# Mutating a nanobody against a Burkholderia pseudomallei fimbrial protein

The target is a fimbrial protein from Burkholderia pseudomallei, or possibly one domain of it.

Target sequence: GATAFDISVSCDEYAGNVVTSFEHGPTANENGNLDVEDPNDGQSATGVQIQLVNGDVSPIKVGDLSTMKTVPVEASTPTPIPFFARYYATGKSGAGKVRTHVTFVIQML

Starting nanobody: QVQLVESGGGLVQAGGSLRLSCAASGFTVSNYYMAWYRQAPGKEREWVAAIWANVDTTKYADSVKGRFTISRDNAKNTVYLQMNSLKPEDTAVYYCYVQGPDNYWGQGTQVTVSA

Folding the sequences together gives this model.
């Protein structure tokens, strides 16, 4: 299954549309997914990646703005930008800890 | 063509309850993120509650937690907002919103809570 989460946004002087851009970083891979950190520590999961997914269940490719959704946000009150995270199998999976990270930027449109 | 039609608004005394309905056409409500927003006279519009696609994950603004419940009925293709323990500060026009390929809004339904 997928795990729901959000990035909650409150802009002081802006009400309108925004887009989230997940940036390429150390964990971003060629599939557009995120790698599990510390893969050689003997405790981390193997054979899996983390895929980010939009609120409408469409897949995200990290670094590819065309896969992101435009969301209306409100001035001075929090608005959630909805996402999911799910496991993406790349081969035989090995049980273990899953930790990853990604940097994001919110662009005002 | 996507349509969202809100209903169930009205005048209610403080402490009372209302259930808002958002009847959807042109898409299946369970496949998309849906939310309620509200706008009181002279104030900016604010997000109130949301329900994620395909799962029962919900989230609420702090001002309504414990009092409001968002839900959906897939057979009726409808999203609800159950509003309990209403306060005068809940007075607003309530809008249904869907995030799909494009974003769509309903026309709004007025809720008025008297002291």
């Amino acid at each position: 299954g997928a795990t729901a989460f959000d990035i909650s946004v409150s802009c002081d002087e802006y009400a309108g549309n925004v887009v989230t851009s997940f940036e390429h970083g150390p964990t971003a891979n060629e599939n557009g997914n995120l790698d599990v950190e510390d893969p050689n520590d003997g405790q981390s999961a193997t054979g899996v990646q983390i895929q980010l997914v939009n609120g409408d269940v469409s897949p995200i490719k990290v670094g590819d703005l065309s896969t992101m959704k435009t969301v209306p946000v409100e001035a001075s009150t929090p608005t959630p930008i909805p996402f999911f995270a799910r496991y993406y199998a790349t081969g035989k999976s090995g049980a273990g800890k899953v930790r990853t990270h990604v940097t994001f930027v919110i662009q005002m449109l | 063509q996507v349509q969202l039609v809100e209903s169930g608004g009205g005048l209610v005394q403080a402490g009372g309850s209302l259930r808002l309905s958002c009847a959807a056409s042109g898409f299946t409500v369970s496949n998309y993120y849906m939310a309620w927003y509200r706008q009181a006279p002279g104030k900016e519009r604010e997000w109130v509650a949301a329900i994620w696609a395909n799962v029962d994950t919900t989230k609420y603004a702090d001002s309504v937690k414990g009092r409001f419940t968002i839900s959906r009925d897939n057979a009726k293709n409808t999203v609800y907002l159950q509003m309990n323990s209403l306060k005068p500060e809940d007075t607003a026009v309530y809008y249904c919103y869907v995030q799909g390929p494009d974003n769509y809004w309903g026309q709004g339904t007025q809720v008025t809570v008297s002291a």

The site spans strands and loops, with exposed prolines (P72, P80, P82), a phenylalanine (F84) and acidic residues (D6, D56, E74). Numbering is sequential along each chain, with no antibody scheme applied. All structures and effects of mutations are inferred from computational predictions, and none is measured.

Initially, the binder's CDR2 lies against the target's A4, D6, P82 and F84, its CDR1 against G55, D56 and P82, and its CDR3 against T70, P72 and P82. The framework also takes part, notably through a salt bridge from binder R45 to target E74. Each mutant is built on, and compared with, the best design so far.

## N31T+W52F+T57I

This mutant is predicted to diminish binding greatly, and no reliable complex emerges. Binder W52 normally rests against the target's A4, D6, P82 and F84 and hydrogen-bonds to the F83 backbone. Phenylalanine is smaller and has no side-chain donor, a plausible cause, although the other two mutations may contribute.

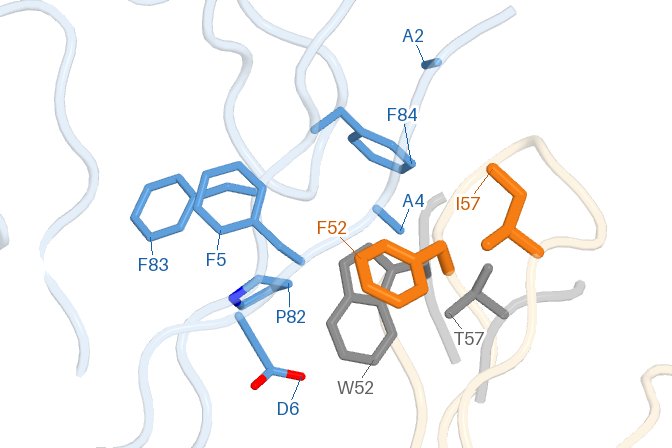
W52F and T57I near target A4, D6, P82, F83 and F84, with old side chains gray, new ones orange and target residues blue. In every panel, a dashed line is a polar contact in that particular model; the text follows the consensus of the predictions, so the two can differ.

## Y33L+W52M+N54V

The result is a large predicted loss, again without a credible pose. The binder gives up the Y33 ring, which lay on target G55 and P82, along with W52. Flat aromatic faces stack well on proline, and leucine and methionine may be poor substitutes.

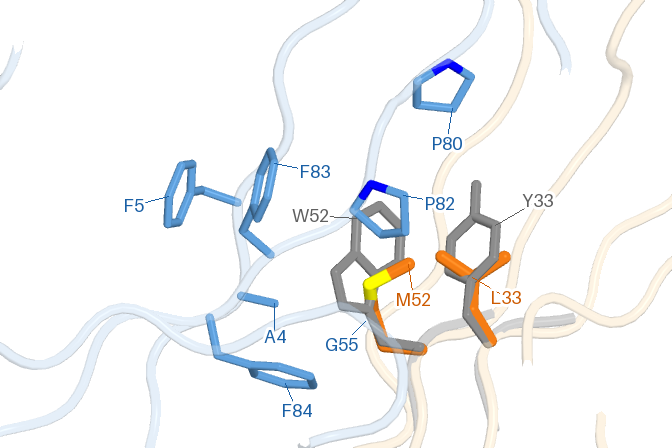
W52M and Y33L, overlaid on the earlier pose, beside target G55, P82 and F84.

## K59F

K59F alone is predicted to diminish binding sharply. Binder K59 forms a salt bridge with target D6, which phenylalanine cannot do, and the mutant finds no dependable placement. This suggests that the position needs its positive charge.

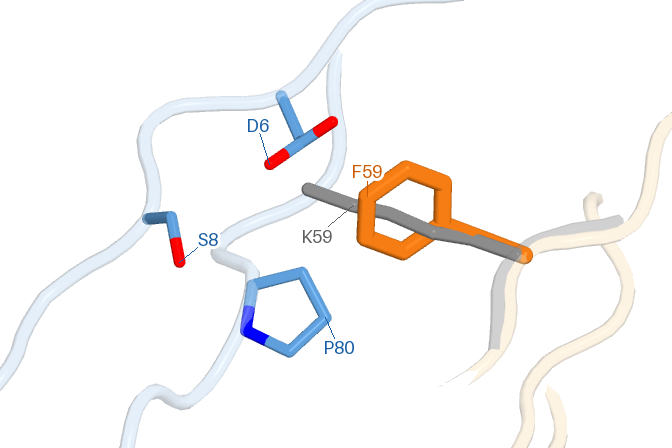
K59F, overlaid on the earlier pose, near target D6, S8 and P80.

## Y32F+Y33D+A53P

A large predicted loss follows, with the complex left uncertain. Binder Y32 lay against target D56, and Y33 against G55 and P82. Aspartate at 33 would put a charge on a largely nonpolar patch, while proline at 53 could distort CDR2. Their effects cannot be separated.

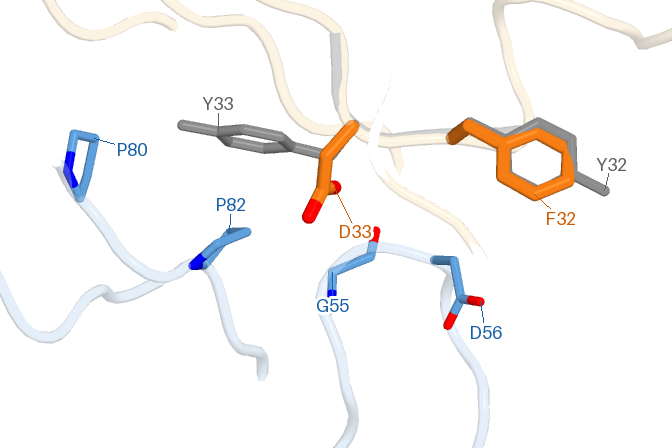
Y33D and Y32F, overlaid on the earlier pose, beside target G55, D56 and P82.

## Q99Y

Tyrosine here is predicted to diminish binding greatly. Binder Q99 touched target P82, and the new ring also reaches G55, K69 and V71. Elsewhere, however, the binder loses the R45 salt bridge to target E74, the Y33 contact with G55 and the W105 contact with P72. The bulky ring may gain its contacts by displacing the rest of the nanobody.

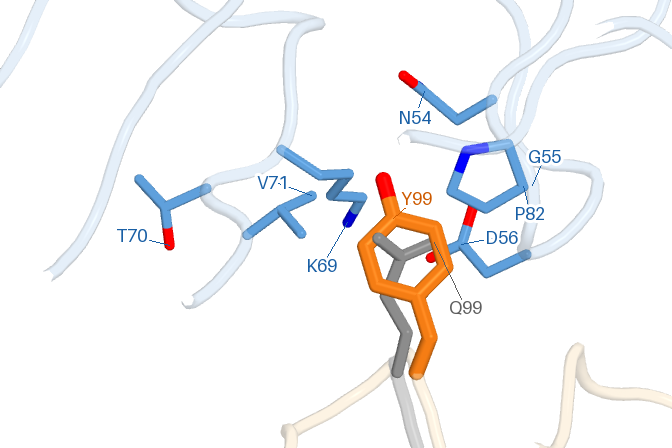
Q99Y among target G55, K69, V71 and P82.

## N31M+N54Y+K59G+N103M

Predicted binding falls steeply, and the placement becomes unreliable. Binder residues 31 and 54 only grazed the target, but K59G removes the charge paired with target D6, and N103M replaces a residue hydrogen-bonded to the T70 backbone. Either polar loss could matter, and the first echoes K59F.

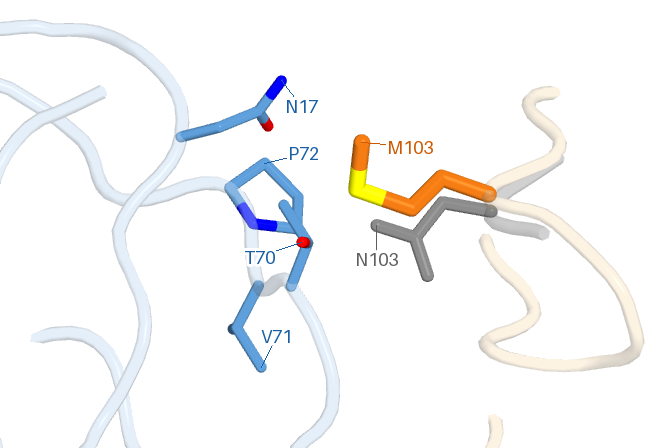
N103M, overlaid on the earlier pose, near target T70, V71 and P72.

## Q99L

Leucine is predicted to boost binding, and this mutant becomes the best design so far. Binder L99 keeps target P82 and adds G55 and V71. In the framework, Y37 gains a hydrogen bond to the target's P72 backbone and W47 meets T79, although Y33 leaves G55. A medium-sized nonpolar side chain seems to fit where tyrosine disturbs the interface.

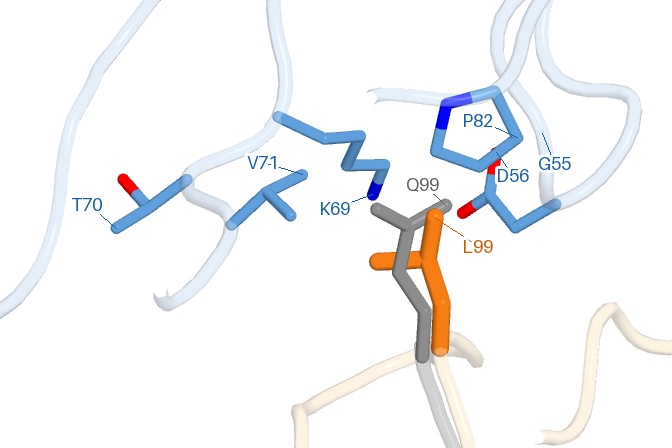
Q99L beside target G55, V71 and P82.

## N31S+Y33M+Y97D+G100L

This combination brings a large predicted loss and no trustworthy pose. It removes the binder's Y33 from target P82 and Y97 from target P72. Losing both rings from their prolines is a likely explanation, though leucine at 100 might also strain CDR3.

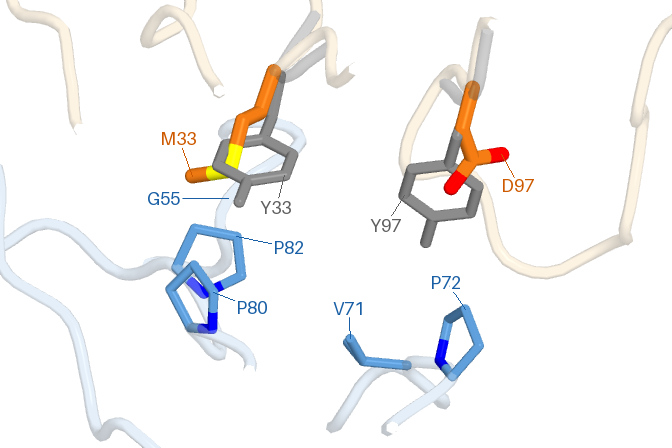
Y33M and Y97D, overlaid on the earlier pose, near target P72 and P82.

## N31E+G100S+P101G

Together these yield a predicted gain and are carried forward. Binder P101 only brushed target K69, whereas G101 makes a backbone hydrogen bond to D56. Replacing proline frees a backbone NH and loosens the loop, which may explain the new bond. Binder E31 and S100 remain peripheral, so their share is unknown.

Binder Y33 also returns to target G55, with a hydrogen bond between their backbones. The Y37 bond to target P72 and the L99 contact with P82 disappear.

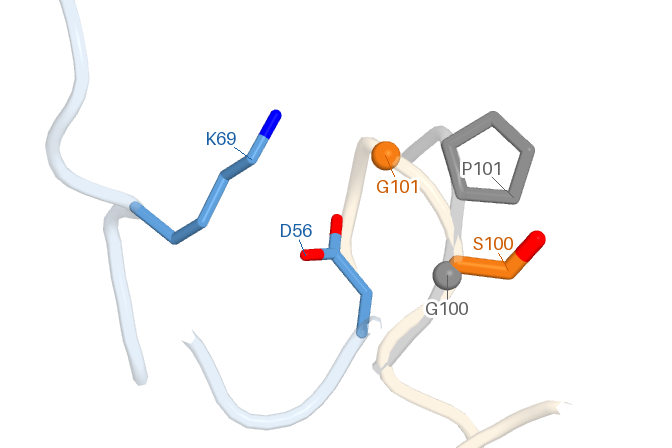
P101G and G100S near target D56 and K69.

## N54L

Predicted binding is essentially unchanged, and the mutation is not kept. Binder L54 settles against target V57, which asparagine only skimmed. The pairing is chemically sensible but apparently adds little by itself.

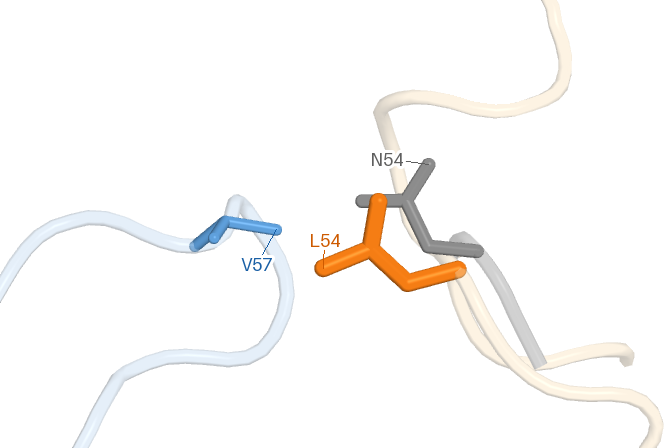
N54L beside target V57.

## Y32R+Y33W+T57S

These mutations leave predicted binding about level and are set aside. Binder R32 lies against target D56 as tyrosine did, and S57 largely withdraws from A4. Binder W33 preserves the contacts with target G55 and P82 and extends to P80, suggesting that another aromatic residue is tolerated at 33.

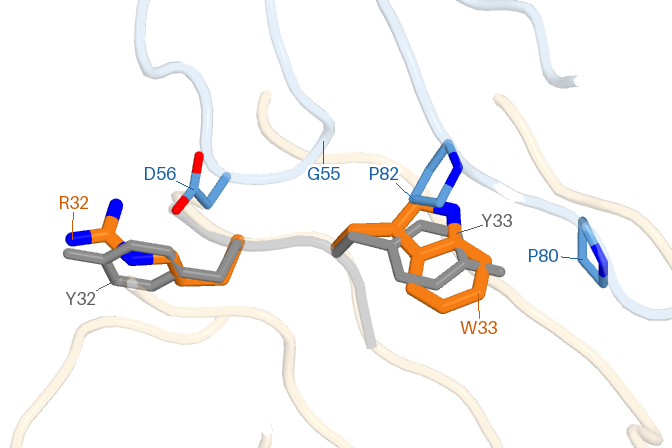
Y33W and Y32R near target G55, D56, P80 and P82.

## Y32A+A53V+N54L+T57E

This set is predicted to boost binding and becomes the best design so far. Binder A32 gives up target D56, V53 leaves F84, and E57 stays on A4. Binder L54 now covers both V57 and F84 of the target, while E31 gains V57, V55 gains F84 and L99 gains K69. Hydrogen bonds from binder Y33 to target G55 and from W52 to F5 are lost.

The loops may be settling more closely around the target's V57 and F84. Since N54L alone was neutral, the gain appears to need at least one of the accompanying mutations.

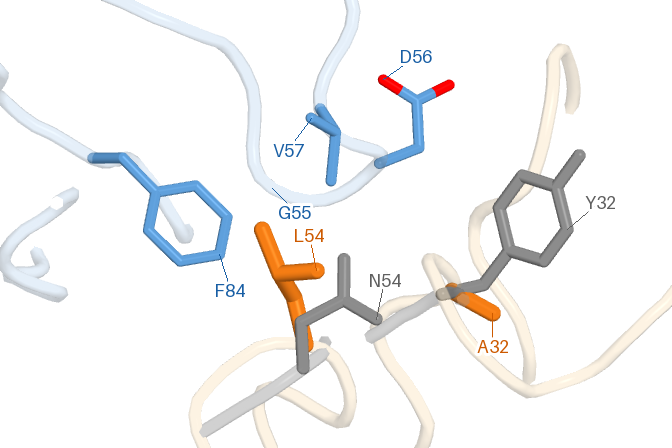
N54L and Y32A near target G55, D56, V57 and F84.

## Y97F+L99A+S100I+N103Q

A large predicted loss results, with no well-defined complex. Alanine is probably too short to replace binder L99 against target G55, D56 and K69, and glutamine at 103 may misplace the hydrogen bond to T70. With so much of CDR3 altered, the cause remains open.

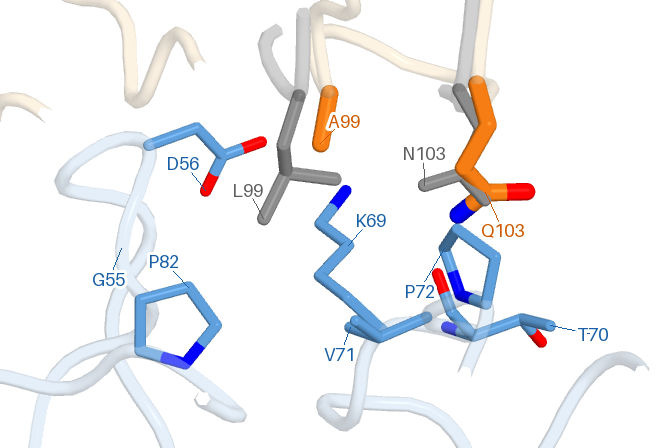
L99A and N103Q, overlaid on the earlier pose, near target G55, D56, K69 and T70.

## L54G+Y97W+L99F+G101Y

This mutant is predicted to diminish binding severely and has no convincing pose. Glycine removes the binder side chain covering target V57 and F84, while CDR3 grows bulkier at 97, 99 and 101. Crowding would be consistent with Q99Y, and could disrupt the backbone bonds that binder G101 makes by now to target D56 and K69.

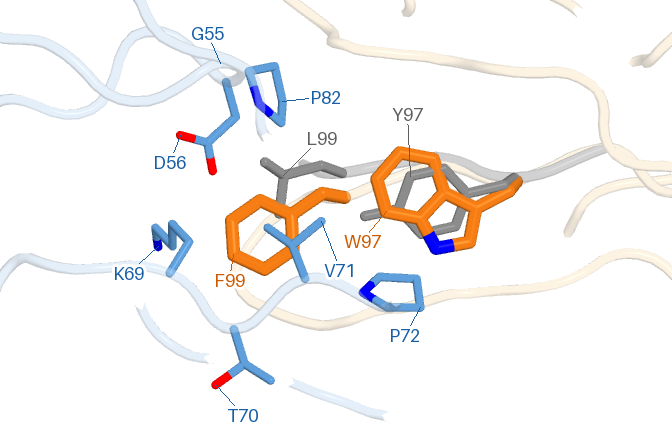
L99F and Y97W, overlaid on the earlier pose, near target G55, D56, K69 and P72.

## A32Y+L99Q+S100G

Restoring these starting residues causes a large predicted loss. Binder Y32 regains target D56, and Q99 hydrogen-bonds to the G55 backbone in place of leucine's packing. Meanwhile binder G101 loses its bonds to target D56 and K69, and E31 leaves V57. Glycine at 101 therefore seems to need suitable neighbours to hold it in place.

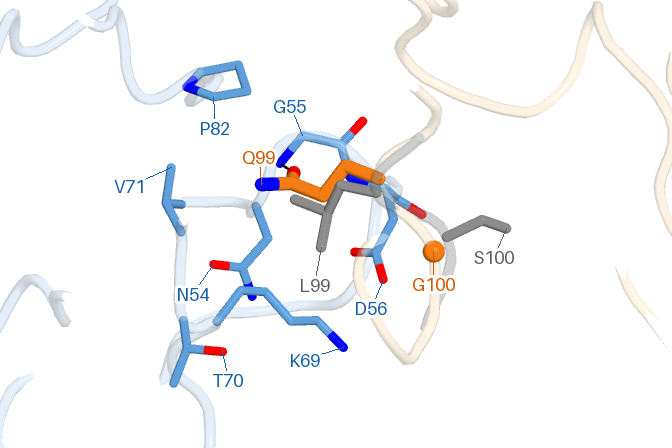
L99Q and S100G near target G55, D56 and K69.

## A32Y+Y33I+Y97L+L99I

The prediction is a steep loss of binding, with no dependable pose. Binder positions 33 and 97 lose the rings that lay on target P82 and P72. Isoleucine at 99 stays nonpolar but branches closer to the backbone than leucine; its own effect is hidden by the other mutations.

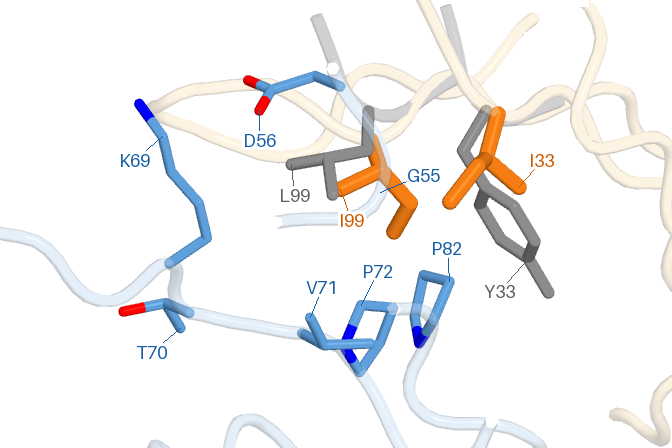
L99I and Y33I, overlaid on the earlier pose, near target G55, D56, K69 and P82.

## Y97F+L99E+N103R

These mutations are predicted to diminish binding greatly. Binder F97 stays on target P72, and R103 keeps the T70 backbone bond while adding one to N17. Binder E99 leaves target G55 and lies against D56 and K69 without forming a salt bridge. In the framework, Y37 loses target E74 and T79, and E44 comes close to target E74. Repulsion between acidic residues may outweigh the new contacts.

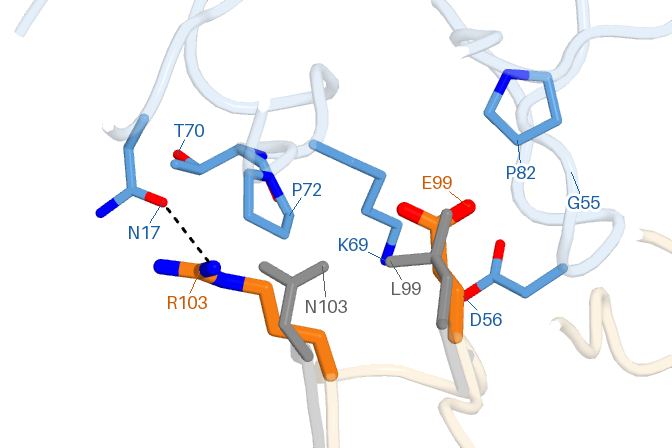
L99E and N103R near target N17, D56, K69, T70 and P72.

## The resulting design

The best design overall carries N31E+Y32A+A53V+N54L+T57E+Q99L+G100S+P101G. Its modelled interface is confident, with a large predicted gain in binding over the start.

Final sequence: QVQLVESGGGLVQAGGSLRLSCAASGFTVSEAYMAWYRQAPGKEREWVAAIWVLVDETKYADSVKGRFTISRDNAKNTVYLQMNSLKPEDTAVYYCYVLSGDNYWGQGTQVTVSA

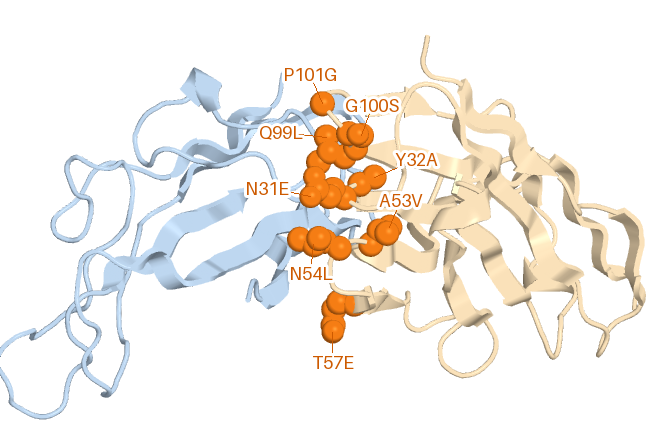
The whole final complex, with the target pale blue, the binder pale orange and side chains that differ from the start as orange spheres.

## What the predictions favor

The clearest preferences come from single mutations: lysine at binder position 59, opposite target D6, and leucine at 99, beside the target's G55, D56 and K69. Evidence from combinations also favors binder W52 against target P82 and F84, tyrosine or tryptophan at 33 against P82, and Y97 against P72.

The favored loops have a flexible glycine at binder 101, bonding through its backbone to target D56 and K69, and retain N103 at the T70 backbone. Binder L54 covers target V57 and F84 alongside A32, V53 and E57. Framework residues Y37, R45, W47 and W105 complete the interface, including the salt bridge to target E74, but were never mutated.

The predictions argue against removing the charge at binder 59, placing a bulky ring at 99, or replacing the aromatic residues at 33, 52 and 97 with nonaromatic ones. Extra local contacts are also best avoided when they cost the nanobody its hold elsewhere.